# Edits to a nanobody modelled against a Nitrospira peptidyl-prolyl cis-trans isomerase

The starting design was a 117-residue nanobody (VHH) set against a peptidyl-prolyl cis-trans isomerase from an unclassified Nitrospira. All structures and binding effects described here were computed, not measured.

Target sequence: MSASRMSKLQTHDLAVRRVRVGDTVRVDFLAWSEEGTLVDSSLFGEPLVFTIGQHTVMRGVEKLVIGMTVGESRTEQIPPDLAFGPYRPELSCQVSRSWLEAQGVVPIVGLGLDVRKKNDTLVRMIITGLDRYRVTLDANHRLAGKSIMVQLDLLEIVDYPNSDIHCA

Starting nanobody, numbered sequentially along the chain: QVQLVESGGGLVQAGDSLRLSCAASGRTSSILLMGWFRQAPGKERERVASIIVGDGSTDYADSVKGRFTISRDNAKRTLYLQMNTLKPEDTAVYYCAAAVPYDLSYWGQGTQVTVSS

The two are predicted to dock like this:
Amino acid sequence: MSASRMSKLQTHDLAVRRVRVGDTVRVDFLAWSEEGTLVDSSLFGEPLVFTIGQHTVMRGVEKLVIGMTVGESRTEQIPPDLAFGPYRPELSCQVSRSWLEAQGVVPIVGLGLDVRKKNDTLVRMIITGLDRYRVTLDANHRLAGKSIMVQLDLLEIVDYPNSDIHCA
Amino acid sequence: QVQLVESGGGLVQAGDSLRLSCAASGRTSSILLMGWFRQAPGKERERVASIIVGDGSTDYADSVKGRFTISRDNAKRTLYLQMNTLKPEDTAVYYCAAAVPYDLSYWGQGTQVTVSS
């Protein structure tokens, strides 16, 4: 008779498992701006799978999921430092409207432009403001400096066996 | 605070088309995403299609791409699923769902679609 009973499995069915750093989790989430518009979501698509501590997702999400149990839902306001970062005024500049129009651009708020910097790199900038004389160009993420709301549902704490990865 | 009511289900033959409707009422201005899900007896619920309310972007399960089309009429607050070239495998209860801040999601009661050979 094989000793097929695994007492650890019986015990784990009764224990409350909480998310820790290093765990791999599967979550559904909904993120929205303070203005009430969609920022991002896994709902109605594929759940988000990530390992806490590998920095593959927003830091506010990694922090929010720690301590959750499967089936739990949490909603928090995520500050800029844990979301898309602070607004950086040095990534914004103003240019002459007439100069820009002479380059063949019709300025419209929301228009994206590739701007060549002195080090010969191209930087994607968005027109964020304009008046009779000036156009404001901005390379910040559209949510830089802003808090966002994130709601998470923990679907699963993924149990991986020990890694089979071997450096030979 | 959001109510979703599906309609348009029924019994059809393989190859037929069917159009499902989902009427949304209540605080519908807060809806960020809408979608159709389906569940066959003894199977897990699966996503069929989804649409982002703000920009109209759509996404589909691989099993329905090219056959099903999700759309929304903002004025009527109605979500549609046009189902073409129906197969027996499409037999399921179809649910309308909406994602709303703080409440995560709301679900309709479902409408039965049965596709016979």

The nanobody sat over a short helix and neighbouring strands of the target. Binder residues from all three CDRs and the framework surrounded the target's helical F44, with the binder's R47 and S50 hydrogen-bonding to its backbone. CDR1 and CDR2 met the target's loop residue L38, while CDR3 lay across its strand residues L30, W32, T75, M149, Q151 and D153.

Every edit was made to the binder, and each mutant was compared with its parent, the best design up to that point.

## 1. L33Y

L33, in CDR1, rested against the target's F44. Applied to the parent, L33Y was predicted to disfavor binding strongly. The mutant had no reliable placement on the target. Tyrosine is longer and more rigid than leucine, and probably did not fit the crowded space around F44.

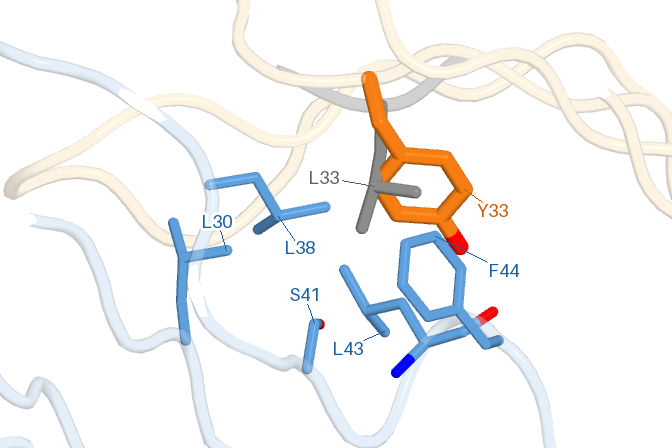
L33Y near target L30, L38, L43 and F44, with the old side chain in gray, the new one in orange and target residues in blue. The close-ups each come from a single predicted structure, whose polar contacts are dashed; the text follows the consensus of the predictions, so the two can differ.

## 2. L32T

The binder's L32, also in CDR1, contacted target L30, W32, T37 and L38. L32T was predicted to leave a much poorer binder, and no dependable pose emerged. Threonine is shorter and partly polar, so it likely could not cover this largely hydrophobic patch.

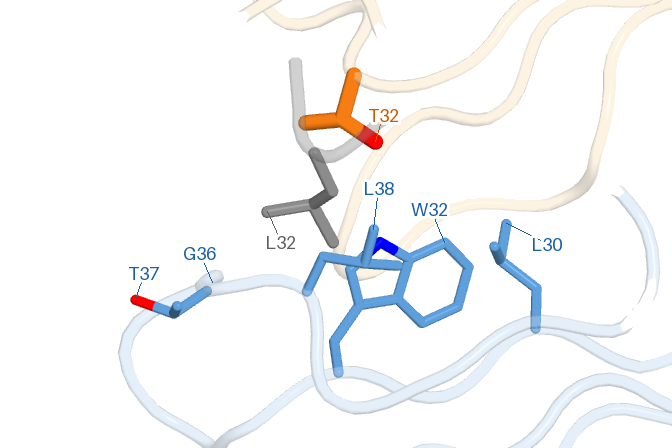
L32T beside target L30, W32, T37 and L38.

## 3. Y102D

Y102, in CDR3, lay against target W32, T75 and M149, and its backbone hydrogen-bonded to Q151. Y102D was a heavy loss for predicted binding, leaving the binder's position uncertain. Replacing an aromatic ring with a small carboxylate presumably removed packing and put a charge against nonpolar side chains.

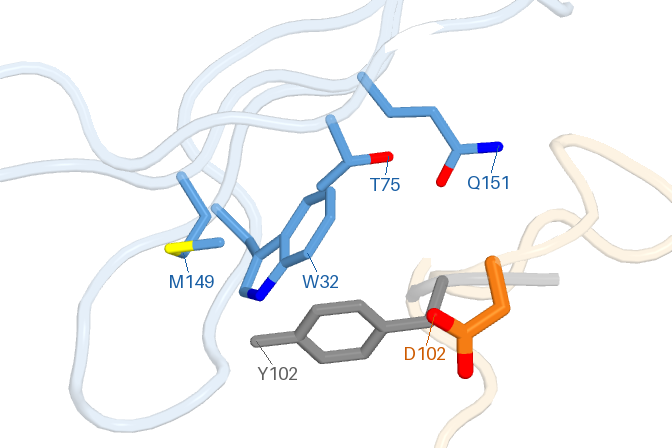
Y102D with target W32, T75, M149 and Q151.

## 4. S105T

S105, in CDR3, had no consistent contact with the target. In the model, S105T favored binding, and the mutant became the parent. The threonine grazed target L43 and F44. Its added methyl group may have supplied a little packing or steadied the loop, though such light contact explains the gain only in part.

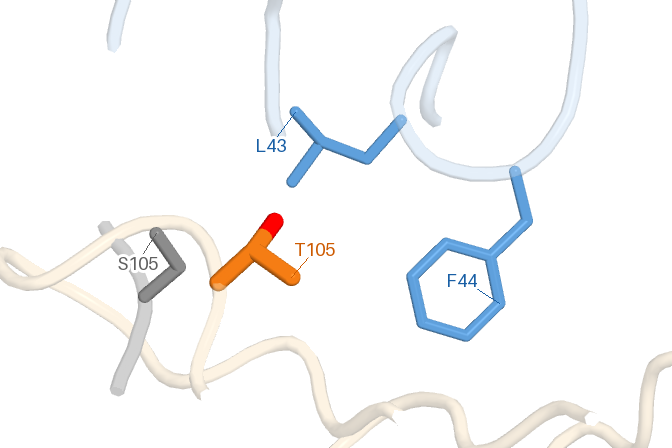
S105T next to target L43 and F44.

## 5. L104I+T105E

In CDR3, L104 contacted target L43, Q151 and D153, while T105 brushed L43 and F44. Together, L104I+T105E gave a far weaker predicted binder, with no trustworthy pose. Glutamate may have been repelled by the target's D153, or the β-branched isoleucine may have strained the loop. The two effects could not be separated.

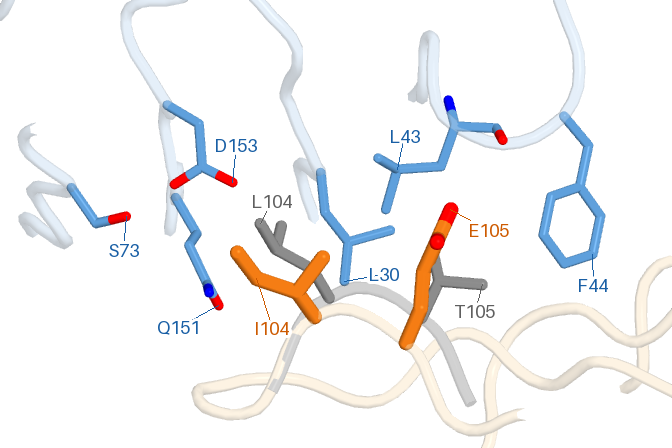
L104I+T105E among target L43, F44, Q151 and D153.

## 6. D103Y

D103, in CDR3, only skimmed the target's Q151. D103Y counted as a loss for predicted binding. The tyrosine hydrogen-bonded to Q151 through its backbone, but its ring found no packing partner. The contacts did not explain the decline; the aspartate's charge may have helped the loop keep its shape.

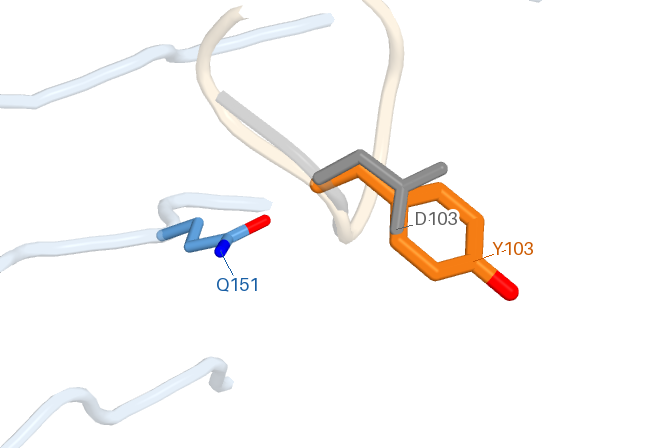
D103Y beside target Q151.

## 7. S50I+Y102W

S50, in CDR2, touched the target's F44, and Y102 met target W32 and T75 while keeping its backbone bond to Q151. S50I+Y102W was computed to disfavor binding sharply, and the complex could not be modelled reliably. Both edits added bulk at existing contacts, so either might have overfilled its site.

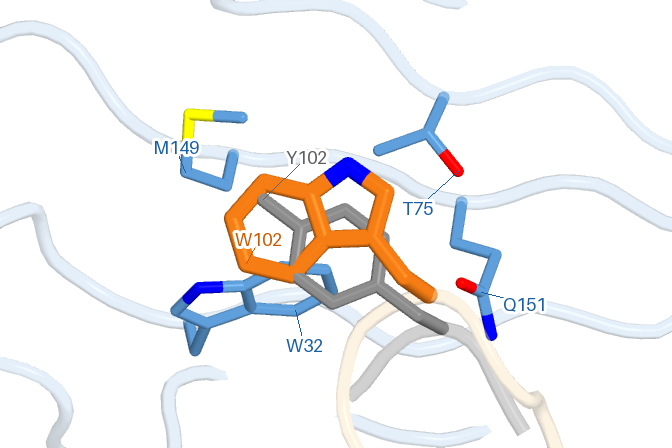
The Y102W edit with target W32, T75, M149 and Q151.

## 8. A98M

A98, at the base of CDR3, made marginal contact with the target's F44. A98M was expected to make the binder much poorer. Methionine touched F44 just as lightly, so the contacts offered no explanation. The longer side chain may have disturbed the nanobody's own packing beneath the loop.

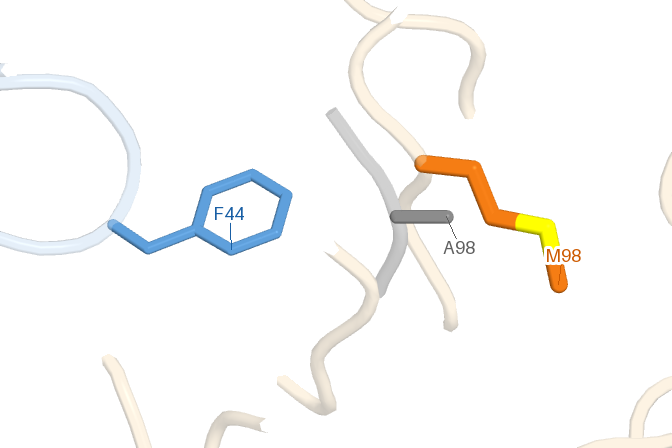
A98M near target F44.

## 9. Y102F+L104R

Y102 rested on target W32 and T75 with a backbone bond to Q151, and L104 lay against target L43, Q151 and D153. Y102F+L104R was a win for predicted binding, and both edits were carried forward.

F102 kept the tyrosine's contacts and also reached target M149. R104 traded the leucine's packing for a hydrogen bond to the backbone of target G71. The pose shifted: binder F37 moved from the target's F44 to L43, binder A97 also reached L43, and binder I52 gained F44, while binder L32 lost target W32 and T37. Dropping the hydroxyl may have suited a nonpolar patch, and arginine's length may have provided a new polar anchor, but neither edit was tested alone.

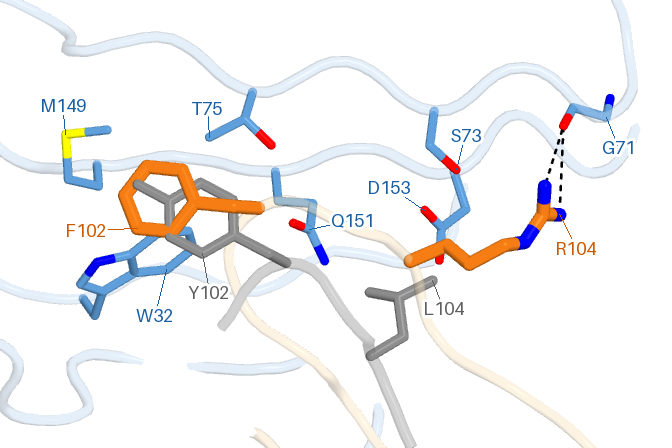
Y102F+L104R with target W32, G71, T75, M149, Q151 and D153.

## 10. L32G+A99L

The binder's L32 now contacted target L30 and L38, and A99, in CDR3, contacted L30. L32G+A99L strongly disfavored binding in the prediction. The nanobody took a different pose, with G32 scarcely reaching target L38 and L99 lying on L43 and F44. Lost hydrophobic cover at position 32 would agree with the L32T result, although the larger residue at 99 could also have displaced the binder.

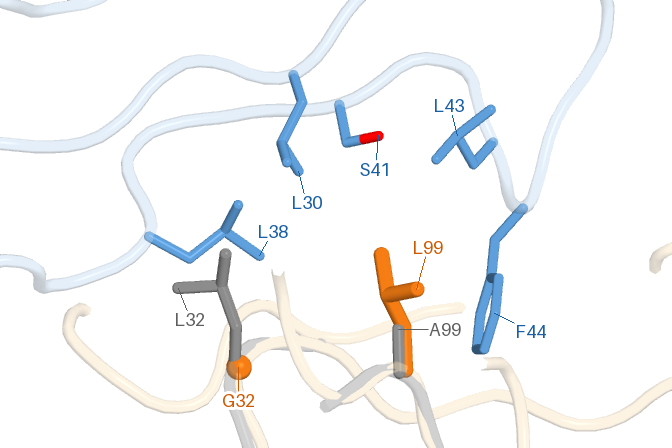
L32G+A99L near target L30, L38, L43 and F44, with the old binder laid onto the new pose.

## 11. V100L

V100, in CDR3, engaged the target only through a backbone hydrogen bond to Q151. V100L was predicted to leave a far poorer binder, without a credible docked position. No side-chain contact with the target accounted for this. Valine's β-branching may have helped hold the backbone in shape for that bond.

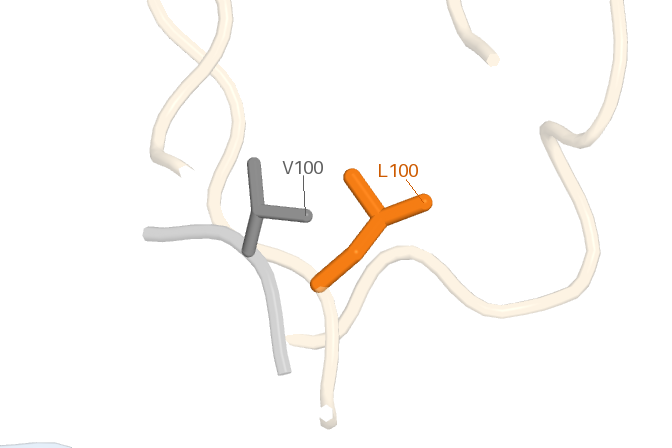
V100L, with no target residue near enough to be drawn.

## 12. P101F

P101, in CDR3, sat against target L30 and W32. P101F was a large loss for modelled binding. The phenylalanine kept W32 but not L30, and the binder's S50 lost its contact with target F44. A bulky, rigid ring may have been hard to accommodate without loosening the interface elsewhere.

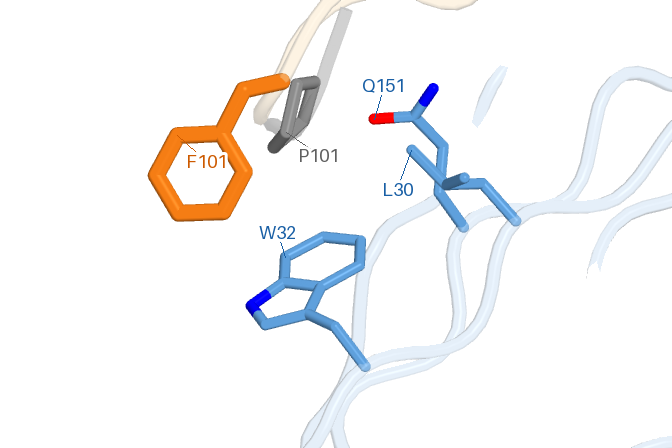
P101F beside target L30, W32 and Q151.

## 13. P101I+T105Y

P101 touched target L30 and W32. T105 by now contacted target L43 and hydrogen-bonded to D153 through both backbone and side chain. P101I+T105Y was predicted to disfavor binding severely, and no convincing pose was found. Tyrosine probably could not reproduce threonine's short-range bond to D153, but the branched isoleucine at 101 may have contributed too.

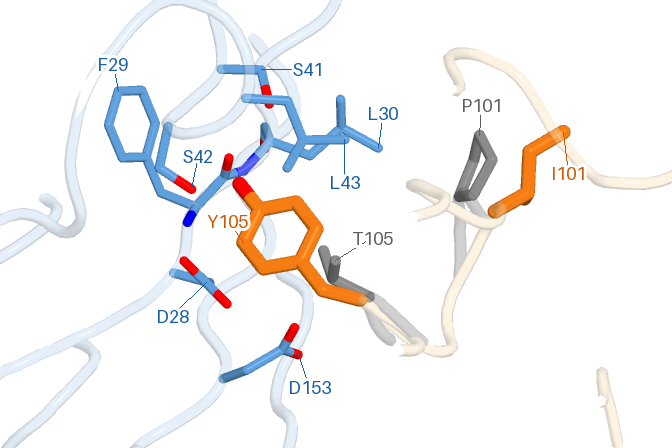
P101I+T105Y near target D28, L30, L43 and D153, with the mutant laid onto the earlier design's pose.

## 14. S50V

S50, in CDR2, still lay against the target's F44. S50V was predicted to make a better binder, and it was retained in the new parent. Valine kept the F44 contact, while binder A97 and T105 lost theirs with target L43. A compact nonpolar side chain plausibly suited the aromatic ring better than a hydroxyl did. The earlier loss with S50I could have reflected either isoleucine's extra carbon or the accompanying Y102W.

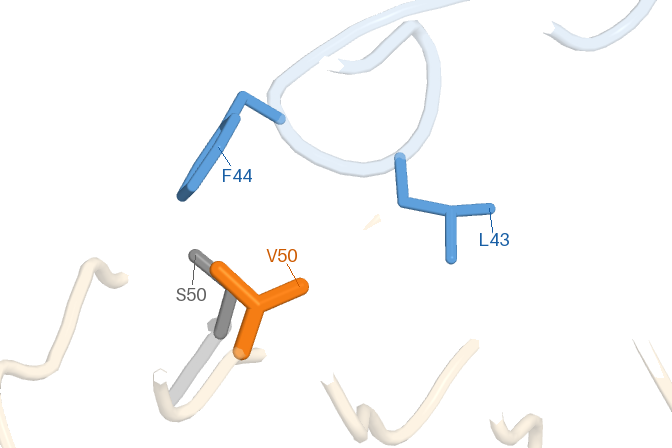
S50V against target L43 and F44.

## 15. D103N

D103 hydrogen-bonded to the target's Q151 through its backbone. D103N came out as a loss for predicted binding. Asparagine preserved that bond, so the contacts again gave no reason. Because both a similarly sized amide and a large tyrosine fared worse than aspartate, the negative charge itself may have mattered.

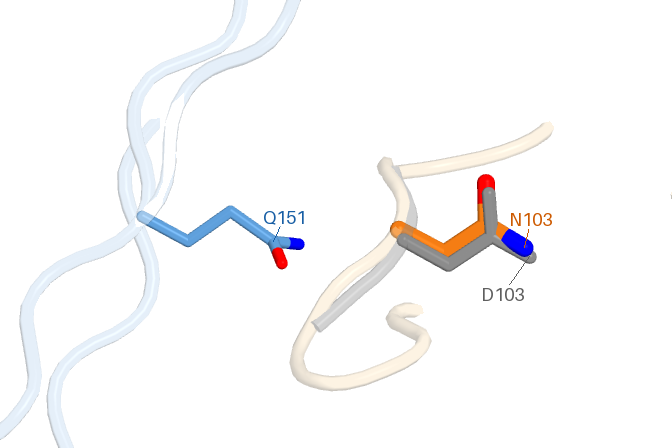
D103N next to target Q151.

## 16. P101M

P101 remained in contact with target L30 and W32. P101M was roughly neutral for predicted binding, and the parent was kept. Methionine touched only W32. Binder A97 and T105 regained target L43, but the binder's framework R45 lost a salt bridge to target D28 and its contact with P47. These changes may have offset one another. Proline was evidently replaceable, perhaps because flexible methionine could adapt where phenylalanine could not.

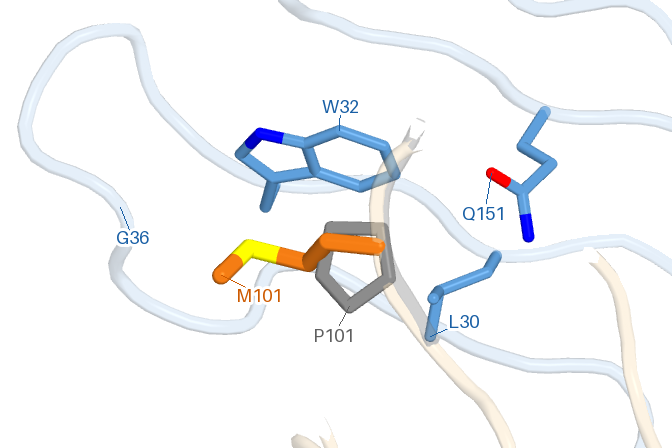
P101M with target L30, W32, G36 and Q151.

## The best design

The best design was mutant 14, which carried S50V+Y102F+L104R+S105T. It was predicted to bind far better than the starting nanobody, and its interface was modelled with confidence.

Final sequence: QVQLVESGGGLVQAGDSLRLSCAASGRTSSILLMGWFRQAPGKERERVAVIIVGDGSTDYADSVKGRFTISRDNAKRTLYLQMNTLKPEDTAVYYCAAAVPFDRTYWGQGTQVTVSS

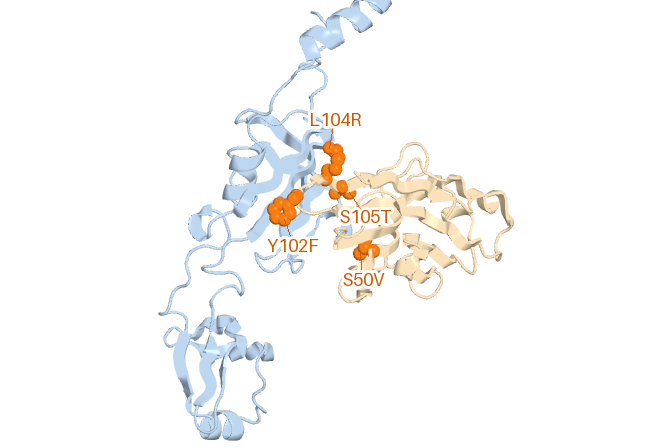
The final complex, with the target in pale blue, the binder in pale orange and side chains that differ from the start as orange spheres.

## What the predictions favored against this target

The predictions favored a close, mostly nonpolar enclosure of the target's helical L43 and F44. Binder L33, F37 and W107 covered L43, while L33, R47, V50, I52 and D59 met F44, with R47 also bonding to its backbone. Leucine was preferred to tyrosine at position 33, and valine to serine at 50. Binder L32 supplied a full-sized hydrophobic side chain for target L30 and L38.

Along the target's strands, the favored CDR3 had proline or methionine at 101 against W32, and phenylalanine at 102 against W32, T75 and M149. The backbones of binder V100, F102 and D103 hydrogen-bonded to target Q151, and T105 bonded to target D153. At the margins, binder R104 reached the backbone of target G71, and binder R45 paired with target D28.

The predictions argued against shrinking binder L32, enlarging L33, A98 or V100, placing phenylalanine at 101 or aspartate at 102, and removing the charge at 103. A99L, S50I, Y102W, P101I, L104I, T105E and T105Y appeared only in disfavored pairs, so their individual effects remained unresolved. Overall, the models favored modest refinements of fit over added bulk in the core of this interface.